The target is an Ecp2 effector protein domain-containing protein from Puccinia coronata f. sp. avenae, or possibly one domain of it: MATCNLFYILITITLLARSCRSDYIPVCSNELQVNPDECKKAAEHVSYGADGTFKALYYEQQISGSCTIGVSRVKKSGVFKRDSVNEVMEAILGNCSTHAGYMSMSGINDDPEVFTVFLTGPRK

The starting design is a 65-residue minibinder: QNLENRVIESEEDFIREMSFIAAEYLRSFGYSEEKVFAYLAEADSFDDFVDRFYELLREVAEQQQ

A model of the two together, with the target as the first chain:
Amino acid sequence: MATCNLFYILITITLLARSCRSDYIPVCSNELQVNPDECKKAAEHVSYGADGTFKALYYEQQISGSCTIGVSRVKKSGVFKRDSVNEVMEAILGNCSTHAGYMSMSGINDDPEVFTVFLTGPRK
Amino acid sequence: QNLENRVIESEEDFIREMSFIAAEYLRSFGYSEEKVFAYLAEADSFDDFVDRFYELLREVAEQQQ
């Protein structure tokens, strides 16, 4: 909900509605396809630190067969956990079916744009 | 494109890998891969690159709505 707020606080708008519609929905590729079960397997290999938060400094990529999952921090200070990454992956799979896709999502503490998940695979 | 497991911890590698990802996804939305690479390569700093990269993704997402 927070994507639209930080510099616009002010705003009269808020009251009206800056609706808390999510501006982040999955974007699906027409050309790239994935195997959803392999995406889930690839996601199991993404690394998290001892505190349960995403470990890589910038980006981690994991491959299982016909699916590659990429997880990228939008902000260097972003903090997010495995369940958040998996939830975004499942949203991509639910919206894009067997097409590749990407989606950005908020992390812990209502940070609006903390990470992006990419699912990619071979062209049709 | 090179499809292998990796963890990216350098700015140079991030720029390279994310440029390929952006070009690949945006091609299906009518963006020229060459123009995407050129736009991202014009970044004058890592932070500028990151801003440009996410701006492209956001533009596509907004146009889908």

The site spans several target strands and neighboring loops. The binder's short strand pairs with target Y58, Y59 and Q61, while its helices 1 and 3 lie against a surface that includes target Y59, Y102 and F118. All structures and binding outcomes here come from computer prediction, not measurement. Each mutant is made from, and compared with, the best design so far, called the baseline.

## Mutant 1

What does I8V+E24D do to the starting design?

Predicted affinity is essentially unchanged, so the baseline stays. On the binder's strand, the smaller V8 keeps the backbone hydrogen bonds to target Y58 and Y59. In helix 1, D24 trades contact with target L32 for a salt bridge to target R123.

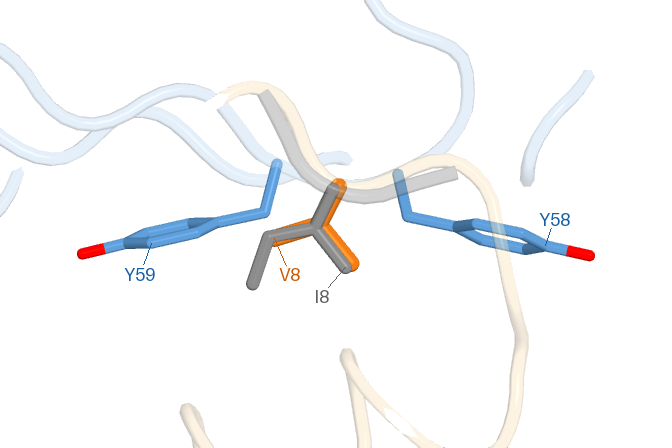
I8V is shown beside target Y58 and Y59, with the old side chain gray, the new one orange and target residues blue. The close-ups each come from a single predicted structure, whose polar contacts are dashed; a bond that most other predictions lack is treated as absent in the text.

## Mutant 2

How does R6K+I8V+E24D+S28D compare?

It outperforms the start in silico and becomes the baseline. Binder loop residue S28 only rests against target E31. D28 adds hydrogen bonds to target S29 and the E31 backbone, plus a salt bridge to target R123, which may outweigh the nearby negative charge of E31. K6 retains the backbone pairing with target Q61. Both R6K and S28D are new relative to mutant 1, so neither earns sole credit.

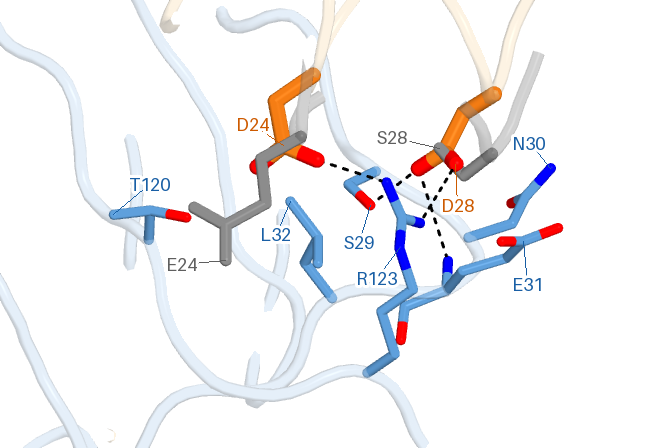
S28D and E24D appear with target S29, E31, L32 and R123.

## Mutant 3

What follows from K6R+E59A?

Predicted affinity decreases. Binder R6 still pairs with target Q61, and position 59 in helix 3 has no lasting target contact before or after. Binder Y25 loses touch with target T120, but the contacts offer no clear explanation.

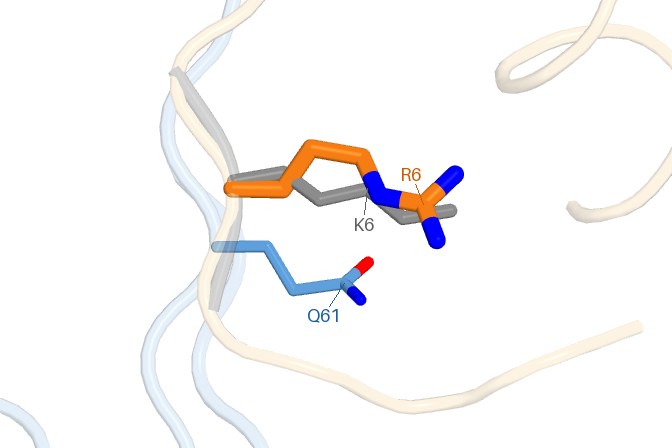
K6R is shown beside target Q61.

## Mutant 4

How does helix 3 respond to V60W+Q63N?

The mutant underperforms badly in silico. Binder V60 only grazes target V27 and Y102, and neither new residue settles against the target. Binder Y54 and L57 lose their hydrogen bonds to target S72 and Y102, respectively. The bulky tryptophan may displace the helix, though it is not tested alone.

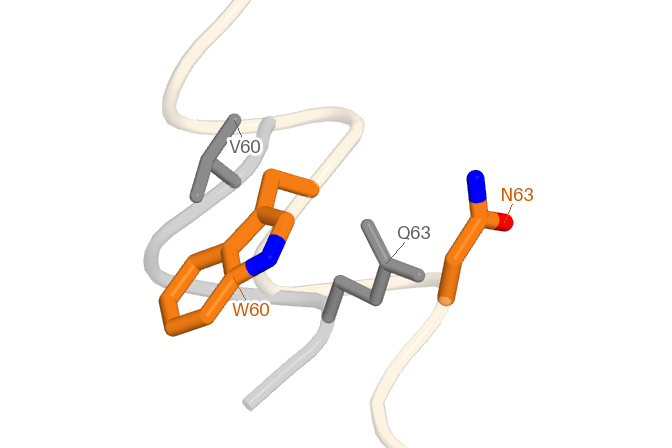
V60W and Q63N are shown with the old binder laid onto the new pose.

## Mutant 5

What is the effect of L3V+E4D+F14R+A61G?

It is expected to reduce affinity. The binder shifts: loop position 4 leaves target Q61 for target A56, L57 and Y58, while V3 and N5 lose contact with target I63. In helix 1, F14 touches target Y58 and Y59, but R14 keeps only Y58, perhaps because a charge suits this aromatic patch poorly. Binder position 61 remains peripheral.

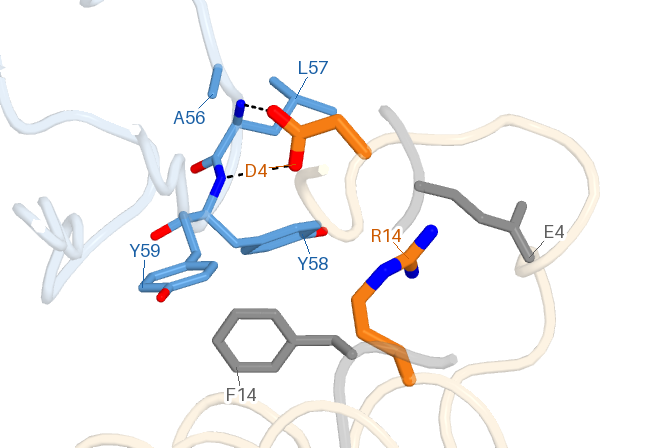
E4D and F14R appear with target A56, L57, Y58 and Y59, the old binder laid onto the new pose.

## Mutant 6

And N5S+K6E, where the binder's strand begins?

Predicted affinity falls. Binder N5 hydrogen-bonds to target Q62 and the I63 backbone, which the shorter serine seems unable to do. E6 preserves the strand pairing, while the distant binder D28 loses its salt bridge to target R123. Either mutation could contribute.

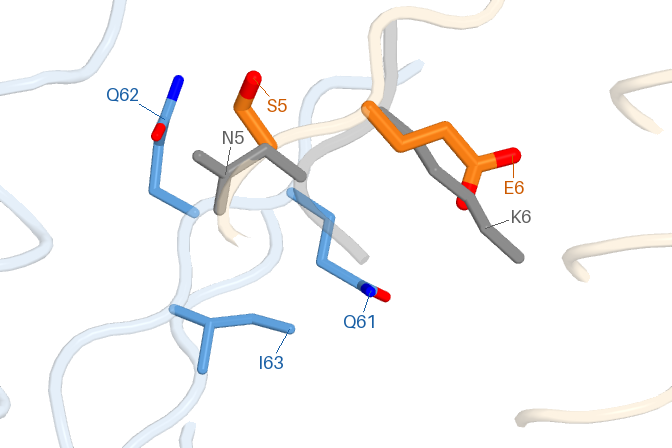
K6E and N5S are shown with target Q61, Q62 and I63.

## Mutant 7

What happens with E17T+Y25Q in helix 1?

Predicted affinity increases, and both mutations join the baseline. T17 rests against target Y59, where E17 has no stable contact. Q25 gives up the tyrosine's packing against target G101, Y102 and T120 but still hydrogen-bonds to the target L119 backbone. Binder M18 now reaches target F118, and binder L26 target Y102, so the smaller side chains may together let the helix sit closer.

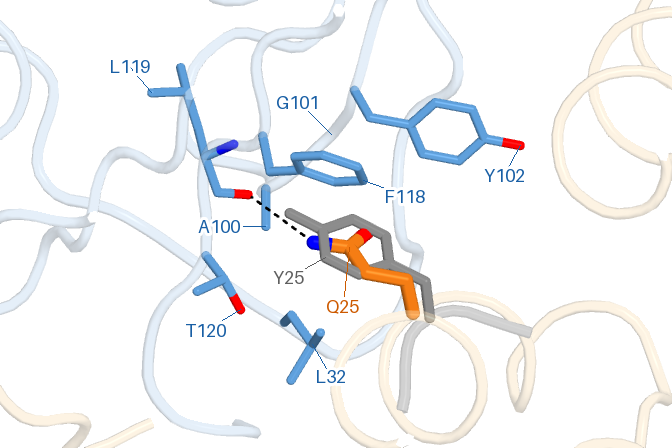
Y25Q is shown among target G101, Y102, F118, L119 and T120.

## Mutant 8

How does the binder fare with N5Y+L57F?

Predicted affinity drops sharply. Binder Y5 still touches target Q62 but lacks asparagine's hydrogen bonds. In helix 3, F57 keeps leucine's contacts with target Y102 and F118, although binder Q25 and L26 lose theirs with target L119 and Y102. Lost polar bonds and crowding by the larger ring are both plausible causes.

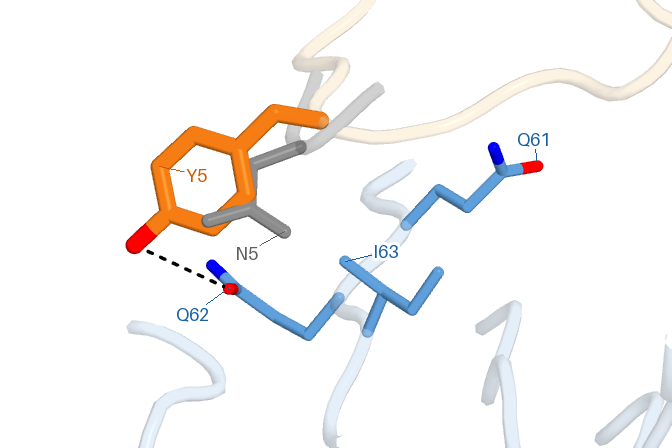
N5Y appears beside target Q61, Q62 and I63.

## Mutant 9

What comes of L3T+F53K?

This pair underperforms in silico. Binder loop position 3 loses its contact with target T68. In helix 3, K53 hydrogen-bonds to target S72 in place of phenylalanine's packing against target F118, and binder F14 and T17 let go of target Y59. The new polar contacts probably do not repay the lost hydrophobic ones.

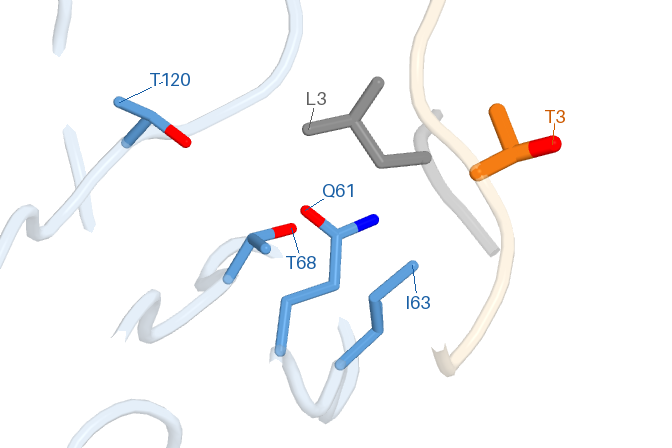
L3T is shown with target Q61, I63, T68 and T120.

## Mutant 10

Where does L3V+F14L+R58D+Q65R stand?

It falls far below the baseline in silico. No reliable bound arrangement emerges, so the new contacts are unknown. In the baseline, R58 in helix 3 hydrogen-bonds to target Y24 and forms a salt bridge with target E113, which aspartate might repel. F14L also removes a ring beside target Y58 and Y59.

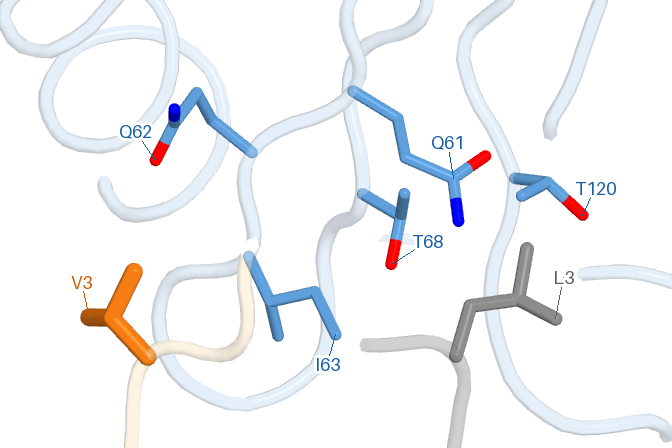
L3V is laid onto the earlier design's pose, near target Q61, I63 and T68.

## Mutant 11

What about F53Y+R58N in helix 3?

The combination is expected to reduce affinity. Y53 still lies against target F118, but the short, neutral N58 reaches neither target Y24 nor E113. Binder Y54 also loses its hydrogen bond to target S72. Losing the arginine is a plausible cause, though the added hydroxyl could matter too.

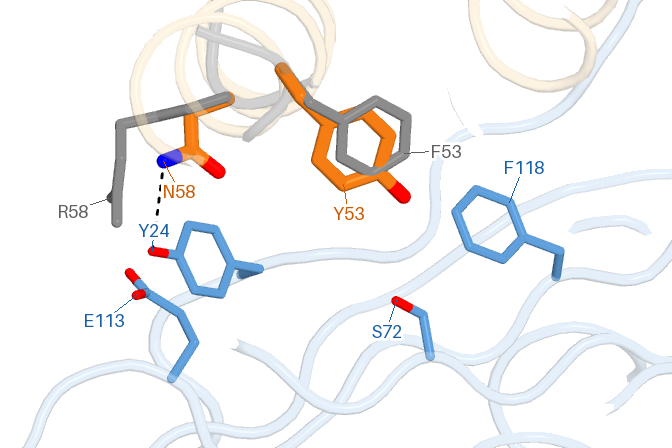
R58N and F53Y appear with target Y24, S72, E113 and F118.

## Mutant 12

How does V7H+S10M+D28H+R58W turn out?

Predicted affinity decreases steeply. The binder cannot be placed with confidence, leaving only the old contacts as clues. Binder V7 sits against target A56 and E60, while binder D28 and R58 form salt bridges with target R123 and E113. Removing those charges together may be costly.

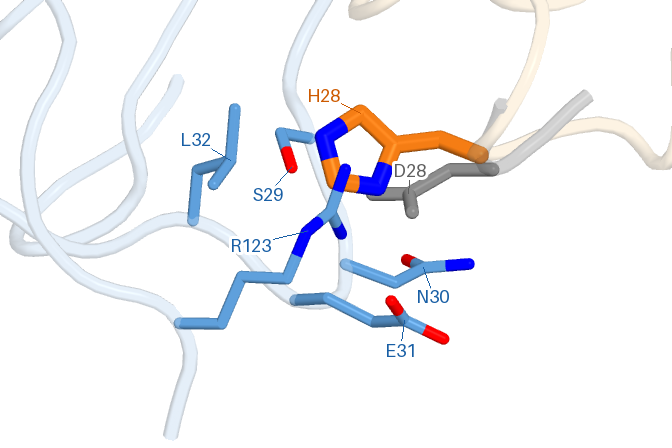
D28H is laid onto the earlier design's pose, near target S29, N30, E31 and R123.

## Mutant 13

What does V7I+F29H bring?

It is expected to enhance affinity and is carried forward. On the strand, I7 offers a larger hydrophobic side chain to the same target residues, A56 and E60. In the loop after helix 1, H29 keeps a ring against target V27 and adds a hydrogen bond to the target C28 backbone. Binder Q25 takes over from D28 in hydrogen-bonding to target S29. Either mutation may supply the gain.

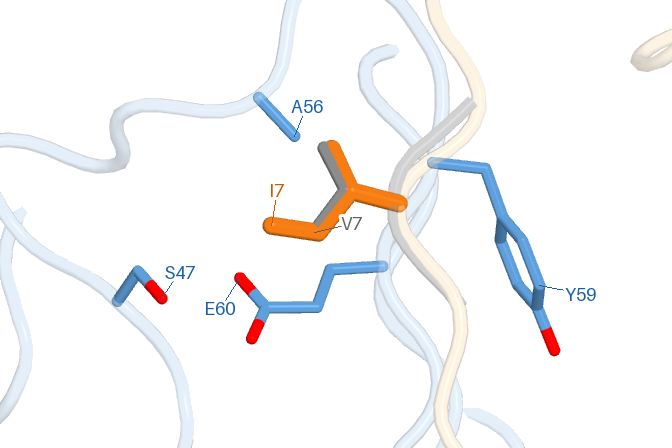
V7I is shown with target S47, A56, Y59 and E60.

## Mutant 14

How does helix 1 take E11D+D24A+Q25L+L26V?

The mutant underperforms in silico. D11 gains a hydrogen bond to target Y58, but A24 loses the bonds to target R123, L25 loses those to target S29 and L119, and V26 merely brushes target Y102. Binder V8 also unpairs from target Y58. The losses may add up, with no single cause isolated.

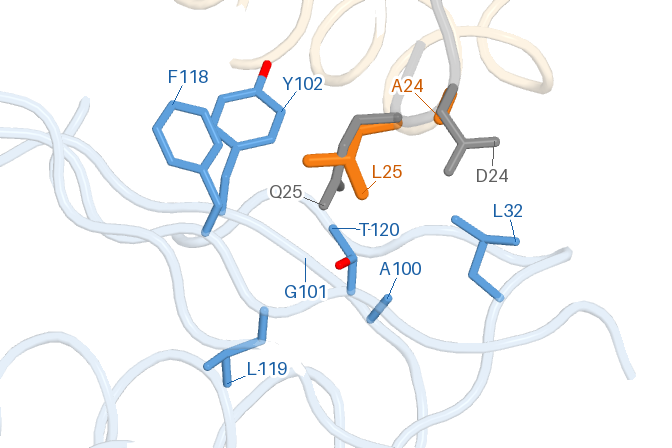
Q25L and D24A appear with target L32, Y102, F118, L119 and T120.

## Mutant 15

What results from D24H+L26Q?

Predicted affinity declines. Binder H24 stays against target L32 but no longer bonds to target R123. Binder Q26 replaces hydrophobic contact with a hydrogen bond to target Y102, and its neighbor Q25 loses contact with that ring. Together with mutant 14, this suggests that leucine suits position 26, though position 24 changes both times.

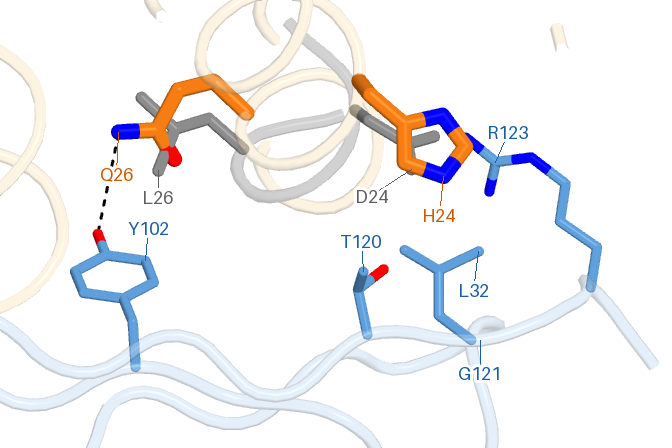
D24H and L26Q are shown with target L32, Y102 and R123.

## Mutant 16

How does K6R+V8I+E9D+Q25M perform?

It roughly matches the baseline in silico and is not adopted. The conservative changes in and beside the strand preserve their contacts. Binder M25 loses glutamine's side-chain hydrogen bonds but adds packing against target A100 and F118, which may compensate.

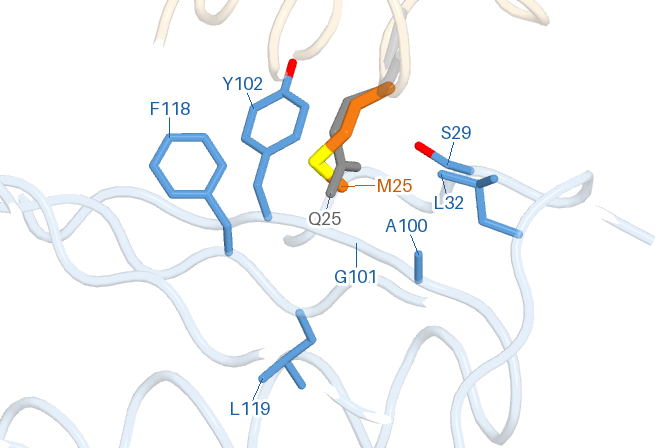
Q25M appears among target S29, A100, G101, Y102 and F118.

## Mutant 17

What does E4L+D24N do?

Predicted affinity holds about level, and the baseline stays. Binder position 4 bonds to target Q61 through its backbone, which leucine can also do. Binder N24 loses the salt bridge but still hydrogen-bonds to target R123 and touches target L32, suggesting that the charge is dispensable here.

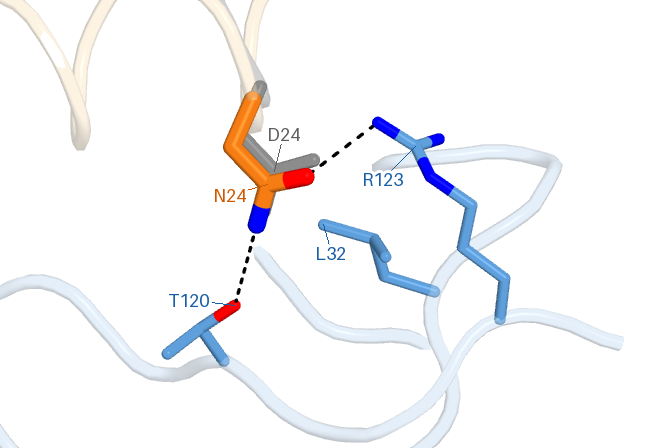
D24N is shown beside target L32, T120 and R123.

## Mutant 18

What is the outcome of I7L+Y54M?

Little change in affinity is expected, and neither mutation is kept. Binder L7 retains target E60 but loses A56. In helix 3, M54 gives up the hydrogen bond to target S72, stays against target V74 and reaches target E113. A new salt bridge between binder E11 and target K76 may help offset the losses.

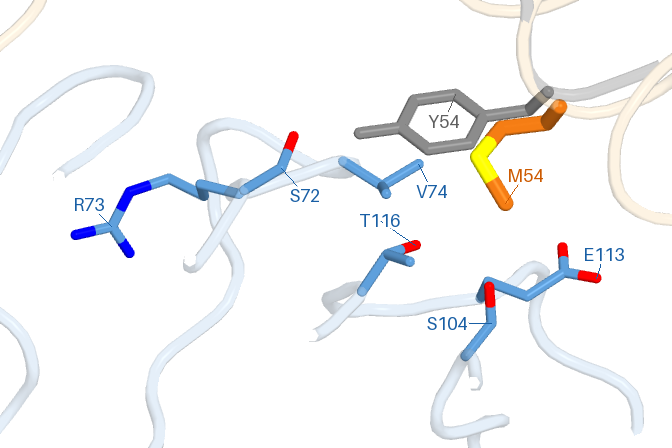
Y54M appears with target S72, V74 and E113.

## The resulting design

Mutant 13 is the best overall, carrying R6K+V7I+I8V+E17T+E24D+Y25Q+S28D+F29H. It far outperforms the start in silico, and its interface is predicted with confidence.

Its sequence is: QNLENKIVESEEDFIRTMSFIAADQLRDHGYSEEKVFAYLAEADSFDDFVDRFYELLREVAEQQQ

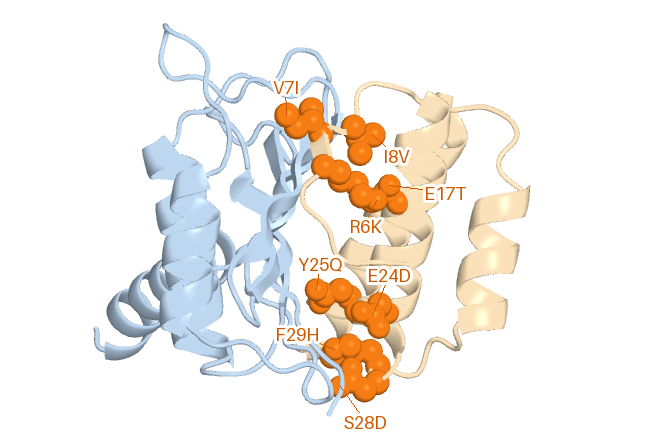
The whole final complex shows the target in pale blue and the binder in pale orange, with side chains that differ from the start as orange spheres.

## What this target wants

The predictions favor a binder strand at positions 6 to 8 that pairs with target Y58, Y59 and Q61, with aliphatic side chains at 7 and 8 and a hydrogen-bonding asparagine at 5. They also favor hydrophobic cover for target Y58, Y59, Y102 and F118, supplied by binder F14, M18, I21, L26, F53 and L57, with the small T17 alongside.

Around the end of helix 1, the favored binder residues are mostly polar: aspartate or asparagine at 24 facing target R123, a flexible glutamine or methionine at 25, and aspartate at 28 and histidine at 29 to bond with the backbone of the target's C28 to E31 loop. Arginine at binder position 58 complements target E113.

Because the mutations come in groups, the warnings are tentative. The predictions disfavor designs that replace binder N5 or R58, put a charge at 14 or 53, shorten L26 or make it polar, or add bulk at 57 or 60.